Interviewer: The target is a HIT domain-containing protein from Streptomyces: MATLFSRIIAGELPGRFVWQDPEVTAFLTIAPLRPGHTLVVPRREVDRWTDADGALLARCFEVAQAIGQGVQRAWDAPRAGVVIAGFEVPHLHIHVAPVWDMSDFDFSKAKPEEDQSALDEAAAKLRAALLELGYEQARDTGPEL

The starting minibinder is: MELELIKEFTFEEFKEEMKKRGAYWLYKILMPVPKKLEVQVGRDEYFFVDRDKEMVYSYRRIN

A model of the two together, with the target as the first chain:
């Protein structure tokens, strides 16, 4: 039985993708801590990051690093924040978001974005930043505007 | 694997339950579901969404 994220990856549920490669994908969360908050997700289902194959985990972090560079550039953020929690969806996902201070890590403040155009705009902005940085994996992931 | 039906929700009941448990985002992501979708949403928790009946069925794994 497929996880929620596998359903998104398969196109059975919508996703705003910013990265596609054979092993890893990335798409925006619908409940961002900050605009550009992205989930880096392996295509292979693994629940806990501590159970992941080492090579897969390393690839996930290479992608998370690229997404981190993208969000810093796109939002002129001093840092990219990274969190792995995994309490809700049993499918490894690395949260990557532009952050300015420790209060940006407060998930109780993350509410579903009601303005769909804001999510579309953030995805296009991040795609553009990733392409400017030379990451071809962001090409053809969705609308540029 | 065997699943036990725990509860049946109308879409409105499901919306309120997801709000109550701090998971309103889960309700939002499932709204553009196709006609029927079965999905794992927790380690032992599964939802079966039936858009034609406008119902969500909650299951727990029992083995």

Where do they meet?

Designer: The binder's second helix lies against target Leu4, Ile8, Pro14, Ile30 and Glu88, while its second strand pairs with the target's N-terminal backbone. Every structure and change in binding described here is computed, not measured.

Interviewer: The first design mutates the binder with Tyr24→Trp, Lys28→Glu, Leu37→Met and Arg43→Tyr. Tyr24 and Lys28 touch target Pro112, Lys28 pairs with target Glu114, Leu37 meets target Arg7 and Leu13, and Arg43 sits near target Arg48. Is association predicted to weaken or strengthen?

Designer: It weakens greatly, with no reliable placement. Glu28 could turn a salt bridge into repulsion, though no mutation is isolated.

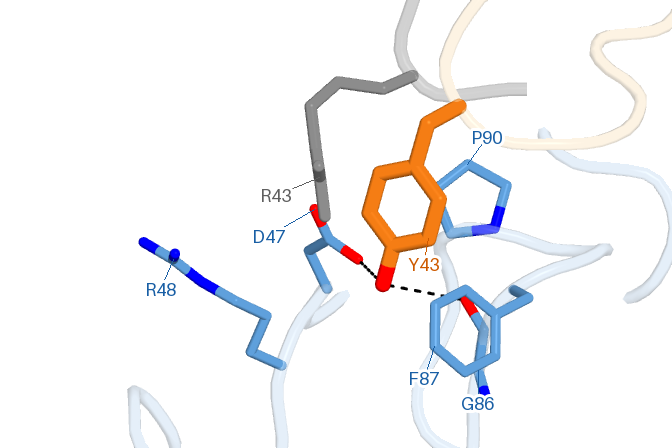
Arg43→Tyr near target Arg48 and Pro90, with the old side chain gray, the new one orange and target residues blue. Dashes in these pictures mark polar contacts in a single prediction; the text follows the consensus of the predictions, so the two can differ.

Interviewer: Binder loop residues Val41 and Gly42 graze target Glu88 and Pro90. True or false: with Val41→Arg and Gly42→Ile, predicted binding falls below the incumbent's, our best so far.

Designer: True, far below, and the pose is uncertain. The loop may need glycine's flexibility or lack room for larger residues.

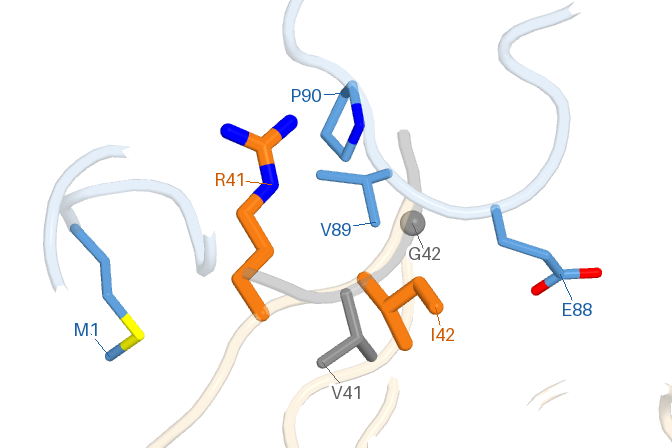
Val41→Arg and Gly42→Ile beside target Glu88, Val89 and Pro90.

Interviewer: In the binder's helix, Leu26 brushes target Leu4, and Lys28 meets target Pro112 and Glu114. Describe predicted affinity after Leu26→Phe and Lys28→Arg.

Designer: It falls steeply, and no dependable complex emerges. Arginine preserves the charge, so I tentatively suspect the bulkier phenylalanine.

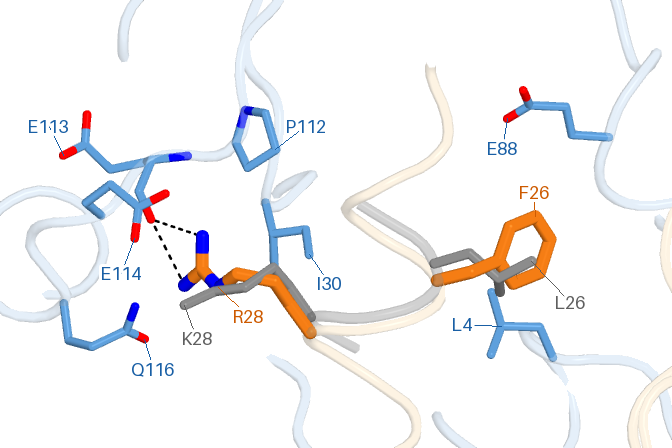
Lys28→Arg and Leu26→Phe near target Leu4, Pro112 and Glu114.

Interviewer: Binder Ile29 rests against target Leu4, Ile8 and Ile30. In the model, does Ile29→Trp, together with Lys28→Gln at that salt bridge, tighten or loosen the complex?

Designer: It tightens it, and this becomes the incumbent. Trp29 reaches target Phe5, Ile8, Phe27 and Ile30 and hydrogen-bonds to the Pro14 backbone. Gln28 trades the salt bridge for contact with target Ile30 and a hydrogen bond to the Pro112 backbone. The indole plausibly fills a hydrophobic pocket better, but the mutations share the credit.

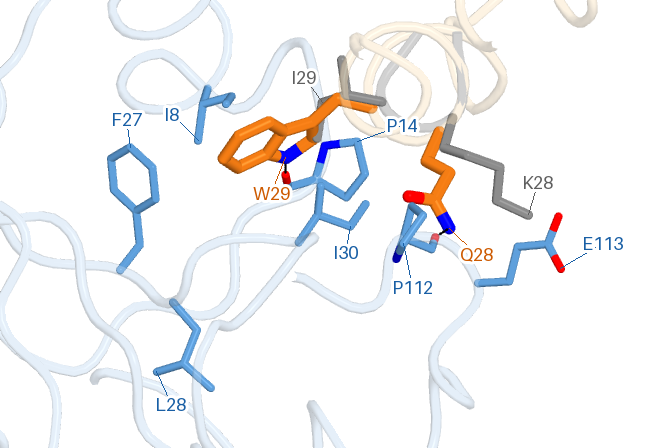
Ile29→Trp and Lys28→Gln among target Ile8, Pro14, Phe27, Ile30 and Pro112.

Interviewer: Next come Tyr24→Ser, Leu26→Phe, Gln28→Met and Gln40→Lys. Tyr24 and Gln28 meet target Pro112, Leu26 skims target Leu4, and Gln40 pairs with the backbone of target Ala2 and Leu4. Say what happens to the modelled interaction.

Designer: It loosens severely, leaving no trustworthy pose. Methionine cannot make Gln28's hydrogen bond, and Phe26 recurs, but the cause is unresolved.

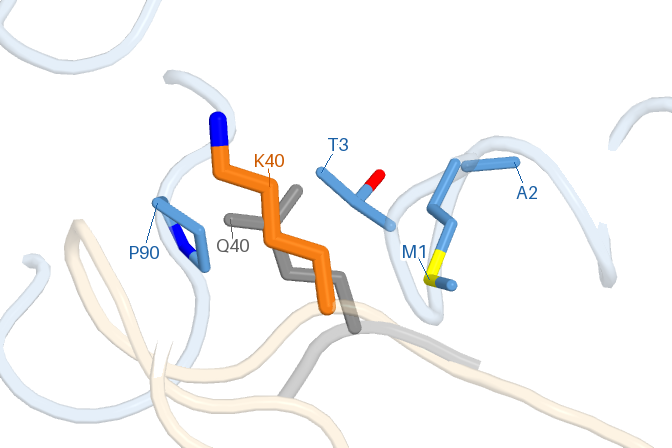
Gln40→Lys beside target Ala2, Thr3 and Pro90.

Interviewer: Binder Ala23 and Trp25 meet target Glu88, Trp25 also touches target Leu4 and Val89, and Leu37 and Glu38 contact target Arg7. Do Ala23→Leu, Trp25→Glu, Leu37→Ile and Glu38→Met weaken or strengthen predicted association?

Designer: They weaken it sharply, and the binder's position becomes unclear. Glu25 would put an acid near target Glu88 while removing hydrophobic surface, a plausible liability.

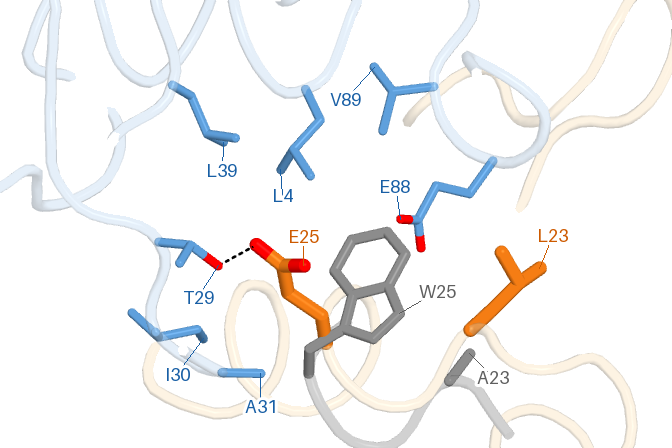
Trp25→Glu and Ala23→Leu near target Leu4, Glu88 and Val89.

Interviewer: Binder Pro32 touches target Pro14, and Gln40, besides its backbone pairing, touches target Thr3 and Pro90. True or false: Pro32→Lys with Gln40→Arg is predicted to bind less well.

Designer: True, much less well. With no credible placement, there are no contacts to explain why.

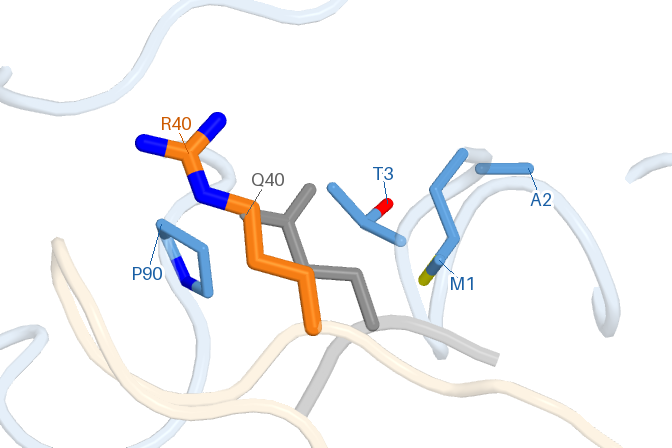
Gln40→Arg beside target Ala2, Thr3 and Pro90.

Interviewer: Binder Lys35, in a loop, has no lasting target contact. Glu38 touches target Met1, and its backbone hydrogen-bonds to target Arg7. Describe predicted affinity with Lys35→Ser and Glu38→Met.

Designer: It rises, and both are carried forward. Ser35 makes no steady contact either, and Met38 keeps the same partners, so the contacts don't explain the gain. Methionine may simply suit the nonpolar target Met1 better than an acid does.

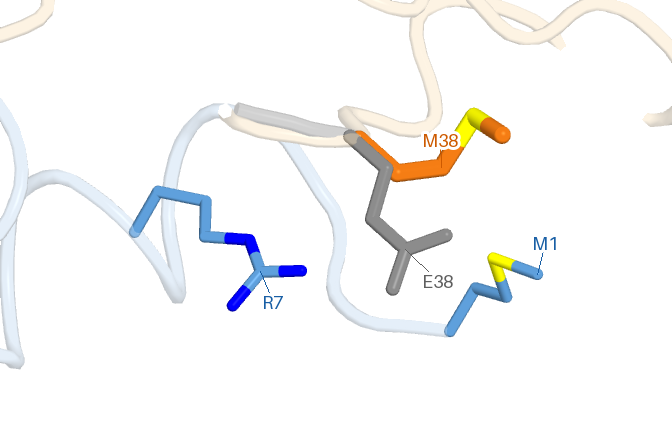
Glu38→Met beside target Met1 and Arg7.

Interviewer: Now Tyr24→Leu and Trp25→Met join Pro32→Lys and Gln40→Arg. Tyr24 touches target Pro112, Trp25 target Ala31, Glu88 and Val89, Pro32 target Pro14, and Gln40 the target's N-terminal stretch. Does the modelled complex tighten or loosen?

Designer: It tightens, giving a new incumbent. Leu24's backbone hydrogen-bonds to target Glu88, Met25 reaches target Phe5, and Lys32 adds target Ile30. Arg40 keeps the backbone pairing with target Ala2 and forms a salt bridge with target Glu45. Lys32 and Arg40 fared badly as a pair earlier, so their value seems to depend on context. Perhaps flexible Met25 lets the helix settle differently.

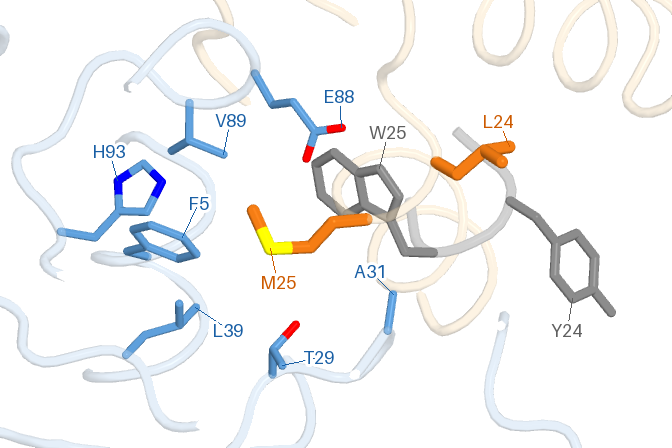
Trp25→Met and Tyr24→Leu near target Phe5, Ala31, Glu88 and Val89.

Interviewer: Binder Trp29 now sits among target Leu4, Phe5, Ile8, Phe27, Thr29, Ile30 and Leu39, and Leu37 lies against target Arg7 and Leu13. Say what Trp29→Leu and Leu37→Glu do to the predicted interaction.

Designer: They loosen it greatly. Leu29 retains only target Leu4 and Ile30, losing the hydrogen bond to the Pro14 backbone. Glu37 gains a salt bridge with target Arg7 but gives up Leu13. That charge pair apparently cannot repay the lost hydrophobic packing.

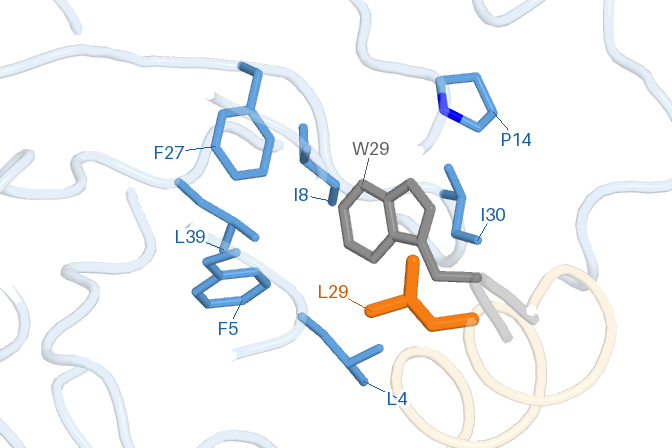
Trp29→Leu among target Leu4, Phe5, Ile8, Phe27 and Ile30.

Interviewer: Binder Leu3, on the first strand, just reaches target Met1, and Leu37 still meets target Arg7 and Leu13. Do Leu3→Phe and Leu37→Tyr weaken or strengthen computed association?

Designer: They weaken it drastically, without a convincing pose. Either ring might be too large for its place.

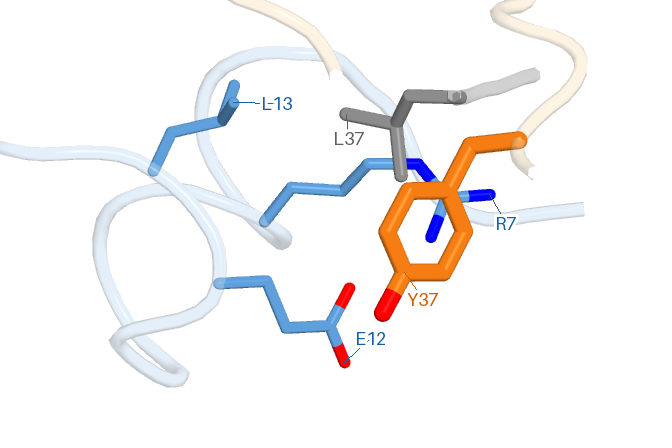
Leu37→Tyr beside target Arg7, Glu12 and Leu13.

Interviewer: Take Met25→Tyr, Leu26→Val, Val39→Phe and Tyr46→Leu. Met25 touches target Phe5 and Glu88, Leu26 and Val39 touch target Leu4, and Tyr46 touches target Met1. True or false: predicted binding drops.

Designer: True, by a wide margin, and the docking is unreliable. Reshaping both side chains against target Leu4 may spoil their fit, though the other mutations could contribute.

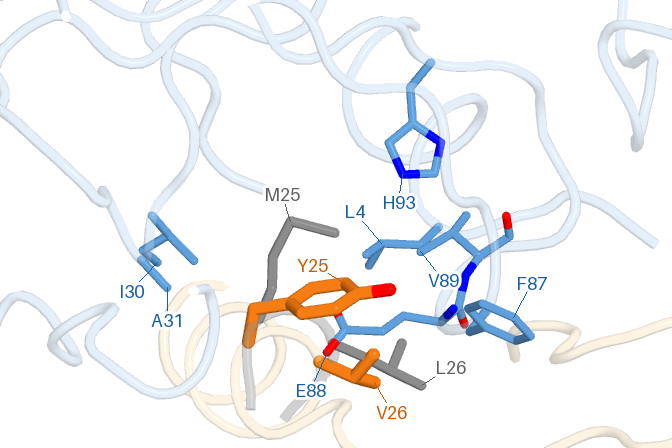
Met25→Tyr and Leu26→Val overlaid on the incumbent's pose, near target Leu4, Ile30 and Glu88.

Interviewer: Binder Leu3 and Tyr46 border target Met1, while Leu26 contacts target Leu4 and Leu30 grazes it. Describe predicted affinity with Leu3→His, Leu26→Phe, Leu30→Phe and Tyr46→Arg.

Designer: It plunges, and the arrangement is uncertain. The added phenylalanines could crowd target Leu4 or the binder's own core.

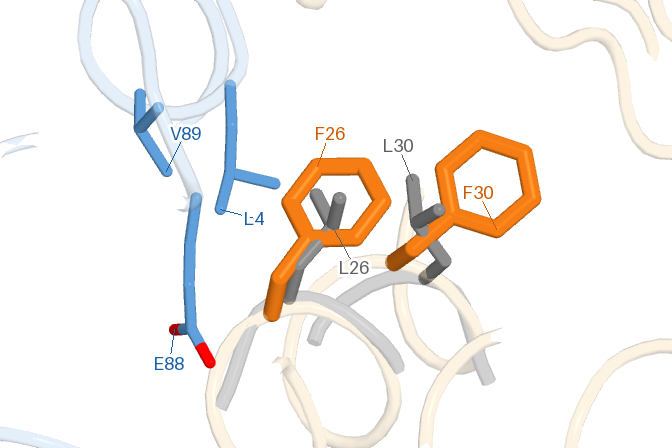
Leu26→Phe and Leu30→Phe overlaid on the incumbent's pose, near target Leu4, Glu88 and Val89.

Interviewer: Binder Met25 reaches target Phe5 and Glu88, and Gly42 skims target Pro90. In the model, do Met25→Ile and Gly42→Ala tighten or loosen the complex?

Designer: They loosen it considerably. Ile25 meets target Ile30, Ala31 and Glu88, but both it and Trp29 lose target Phe5. Ala42 still only grazes target Pro90. The shorter, branched isoleucine may seat the helix less well, or the loop may miss its glycine.

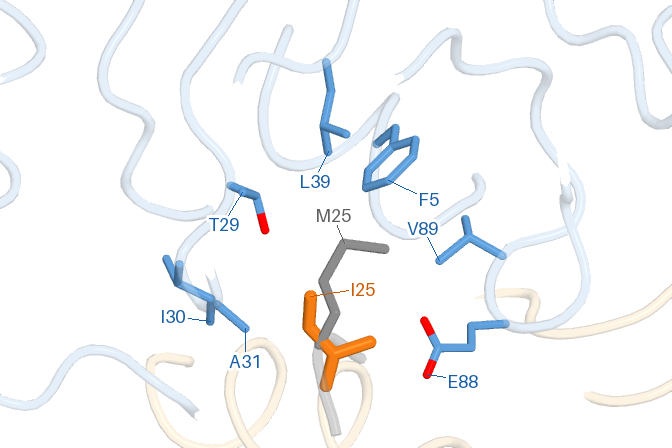
Met25→Ile near target Phe5, Ile30, Ala31 and Glu88.

Interviewer: Binder Leu26 touches target Leu4 and bonds through its backbone to target Glu88, and Leu37 covers target Leu13. Say what Leu26→Glu and Leu37→Met do to the computed interaction.

Designer: They loosen it badly, and no pose can be trusted. An acid between a leucine and another acid seems poorly placed, although Met37 may matter too.

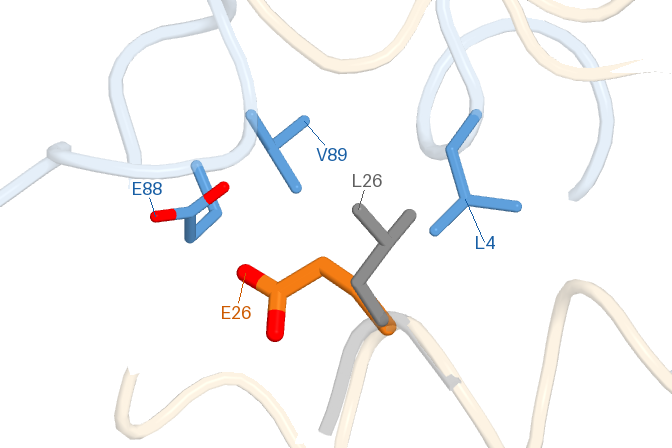
Leu26→Glu beside target Leu4, Glu88 and Val89.

Interviewer: Consider Leu24→Asp, Val33→Ile, Arg40→Pro and Gly42→Arg. Leu24 bonds to target Glu88, Val33 touches target Leu13, Arg40 engages target Ala2 and Glu45, and Gly42 brushes target Pro90. Does predicted association weaken or strengthen?

Designer: It weakens greatly. Asp24, Ile33 and Arg42 keep their partners. Pro40 touches target Met1, Thr3 and Pro90 but loses the backbone pairing and salt bridge, and Trp29 loses its hydrogen bond. Proline has neither a backbone NH nor a charge, making it a likely contributor.

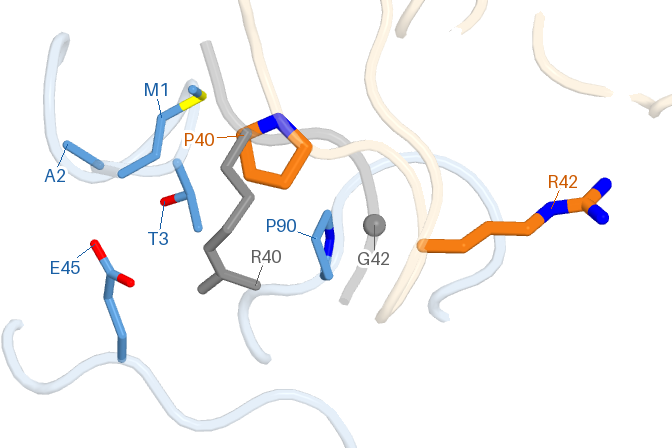
Arg40→Pro and Gly42→Arg near target Ala2, Thr3, Glu45 and Pro90.

Interviewer: Binder Leu26 sits against target Leu4, and Arg40 pairs with target Glu45. True or false: Leu26→Phe with Arg40→Leu is expected to bind less well than the incumbent.

Designer: True, far less well, with no dependable placement. Leucine cannot form that salt bridge. Every design containing Phe26 has also fared poorly, though it never appears alone.

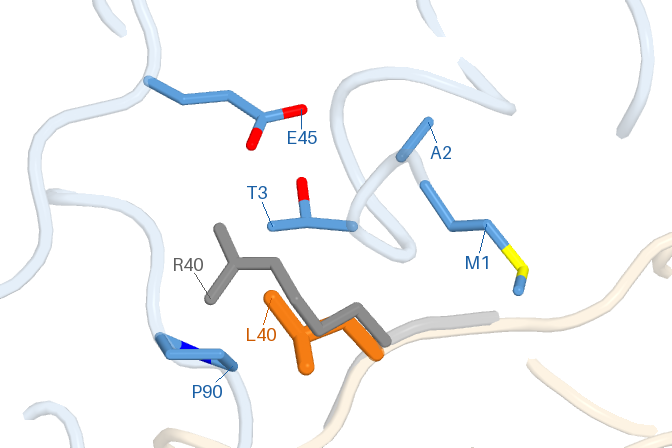
Arg40→Leu overlaid on the incumbent's pose, near target Ala2, Thr3 and Glu45.

Interviewer: On neighbouring binder strands, Val39 touches target Leu4 and Tyr46 touches target Met1. Describe predicted affinity after Val39→Ala and Tyr46→Asn.

Designer: It falls a long way. Both smaller residues make only glancing contact. A new salt bridge between binder Lys15 and target Glu113 apparently cannot compensate for the thinner packing.

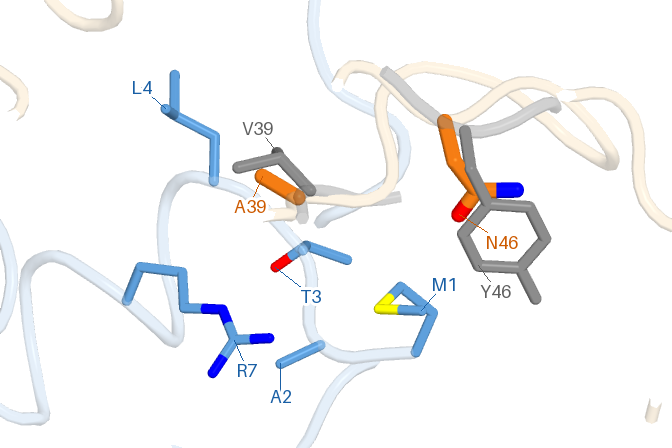
Val39→Ala and Tyr46→Asn near target Met1, Leu4 and Arg7.

Interviewer: Binder Gly22 grazes target Glu88, and Leu24's backbone hydrogen-bonds to it. Do Gly22→His and Leu24→Arg tighten or loosen the modelled complex?

Designer: Neither, it is about the same, so the incumbent stays. His22 remains peripheral. Arg24 keeps the backbone bond, touches target Pro112 and hydrogen-bonds to the target's Ala110 backbone. These extra contacts may be too exposed to add much.

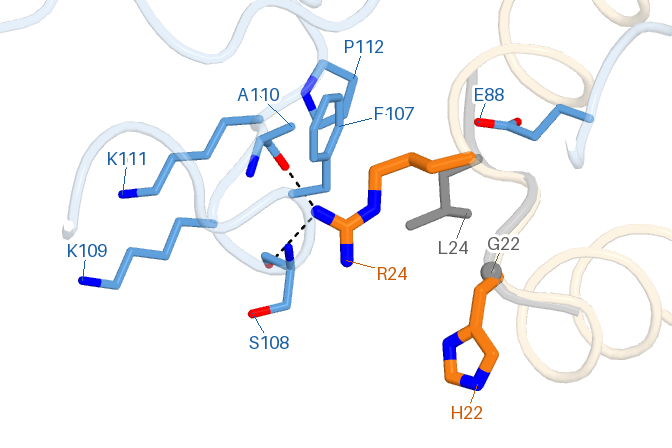
Leu24→Arg and Gly22→His near target Glu88, Ala110 and Pro112.

Interviewer: Which design is best overall?

Designer: The one carrying Tyr24→Leu, Trp25→Met, Lys28→Gln, Ile29→Trp, Pro32→Lys, Lys35→Ser, Glu38→Met and Gln40→Arg. It is predicted to bind far better than the start, with a confidently modelled interface: MELELIKEFTFEEFKEEMKKRGALMLYQWLMKVPSKLMVRVGRDEYFFVDRDKEMVYSYRRIN

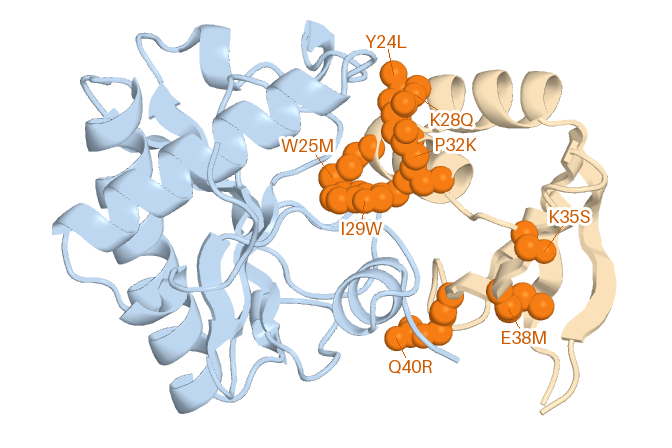
The final complex, with the target pale blue, the binder pale orange and side chains that differ from the start as orange spheres.

Interviewer: What does this target want from a binder?

Designer: The predictions favor a large aromatic at binder position 29, with tryptophan filling the pocket around target Phe5, Ile8, Phe27 and Ile30 and bonding to the Pro14 backbone. Beside it they favor flexible Met25 reaching target Phe5, Gln28 and Lys32 against target Ile30, and the backbone of binder residues 23, 24 and 26 bonding to target Glu88. Position 24 accepts leucine or arginine.

Elsewhere they favor aliphatic Leu26 and Val39 against target Leu4, Leu37 against target Leu13, and Met38 and Tyr46 against target Met1. Position 40 should keep its backbone pairing, with arginine able to reach target Glu45.

Because the mutations come in groups, the cautions are inferences: avoid acids at binder positions 25 and 26, phenylalanine at 26, proline at 40, replacing Gly42, and shrinking the hydrophobic side chains at 29, 39 and 46.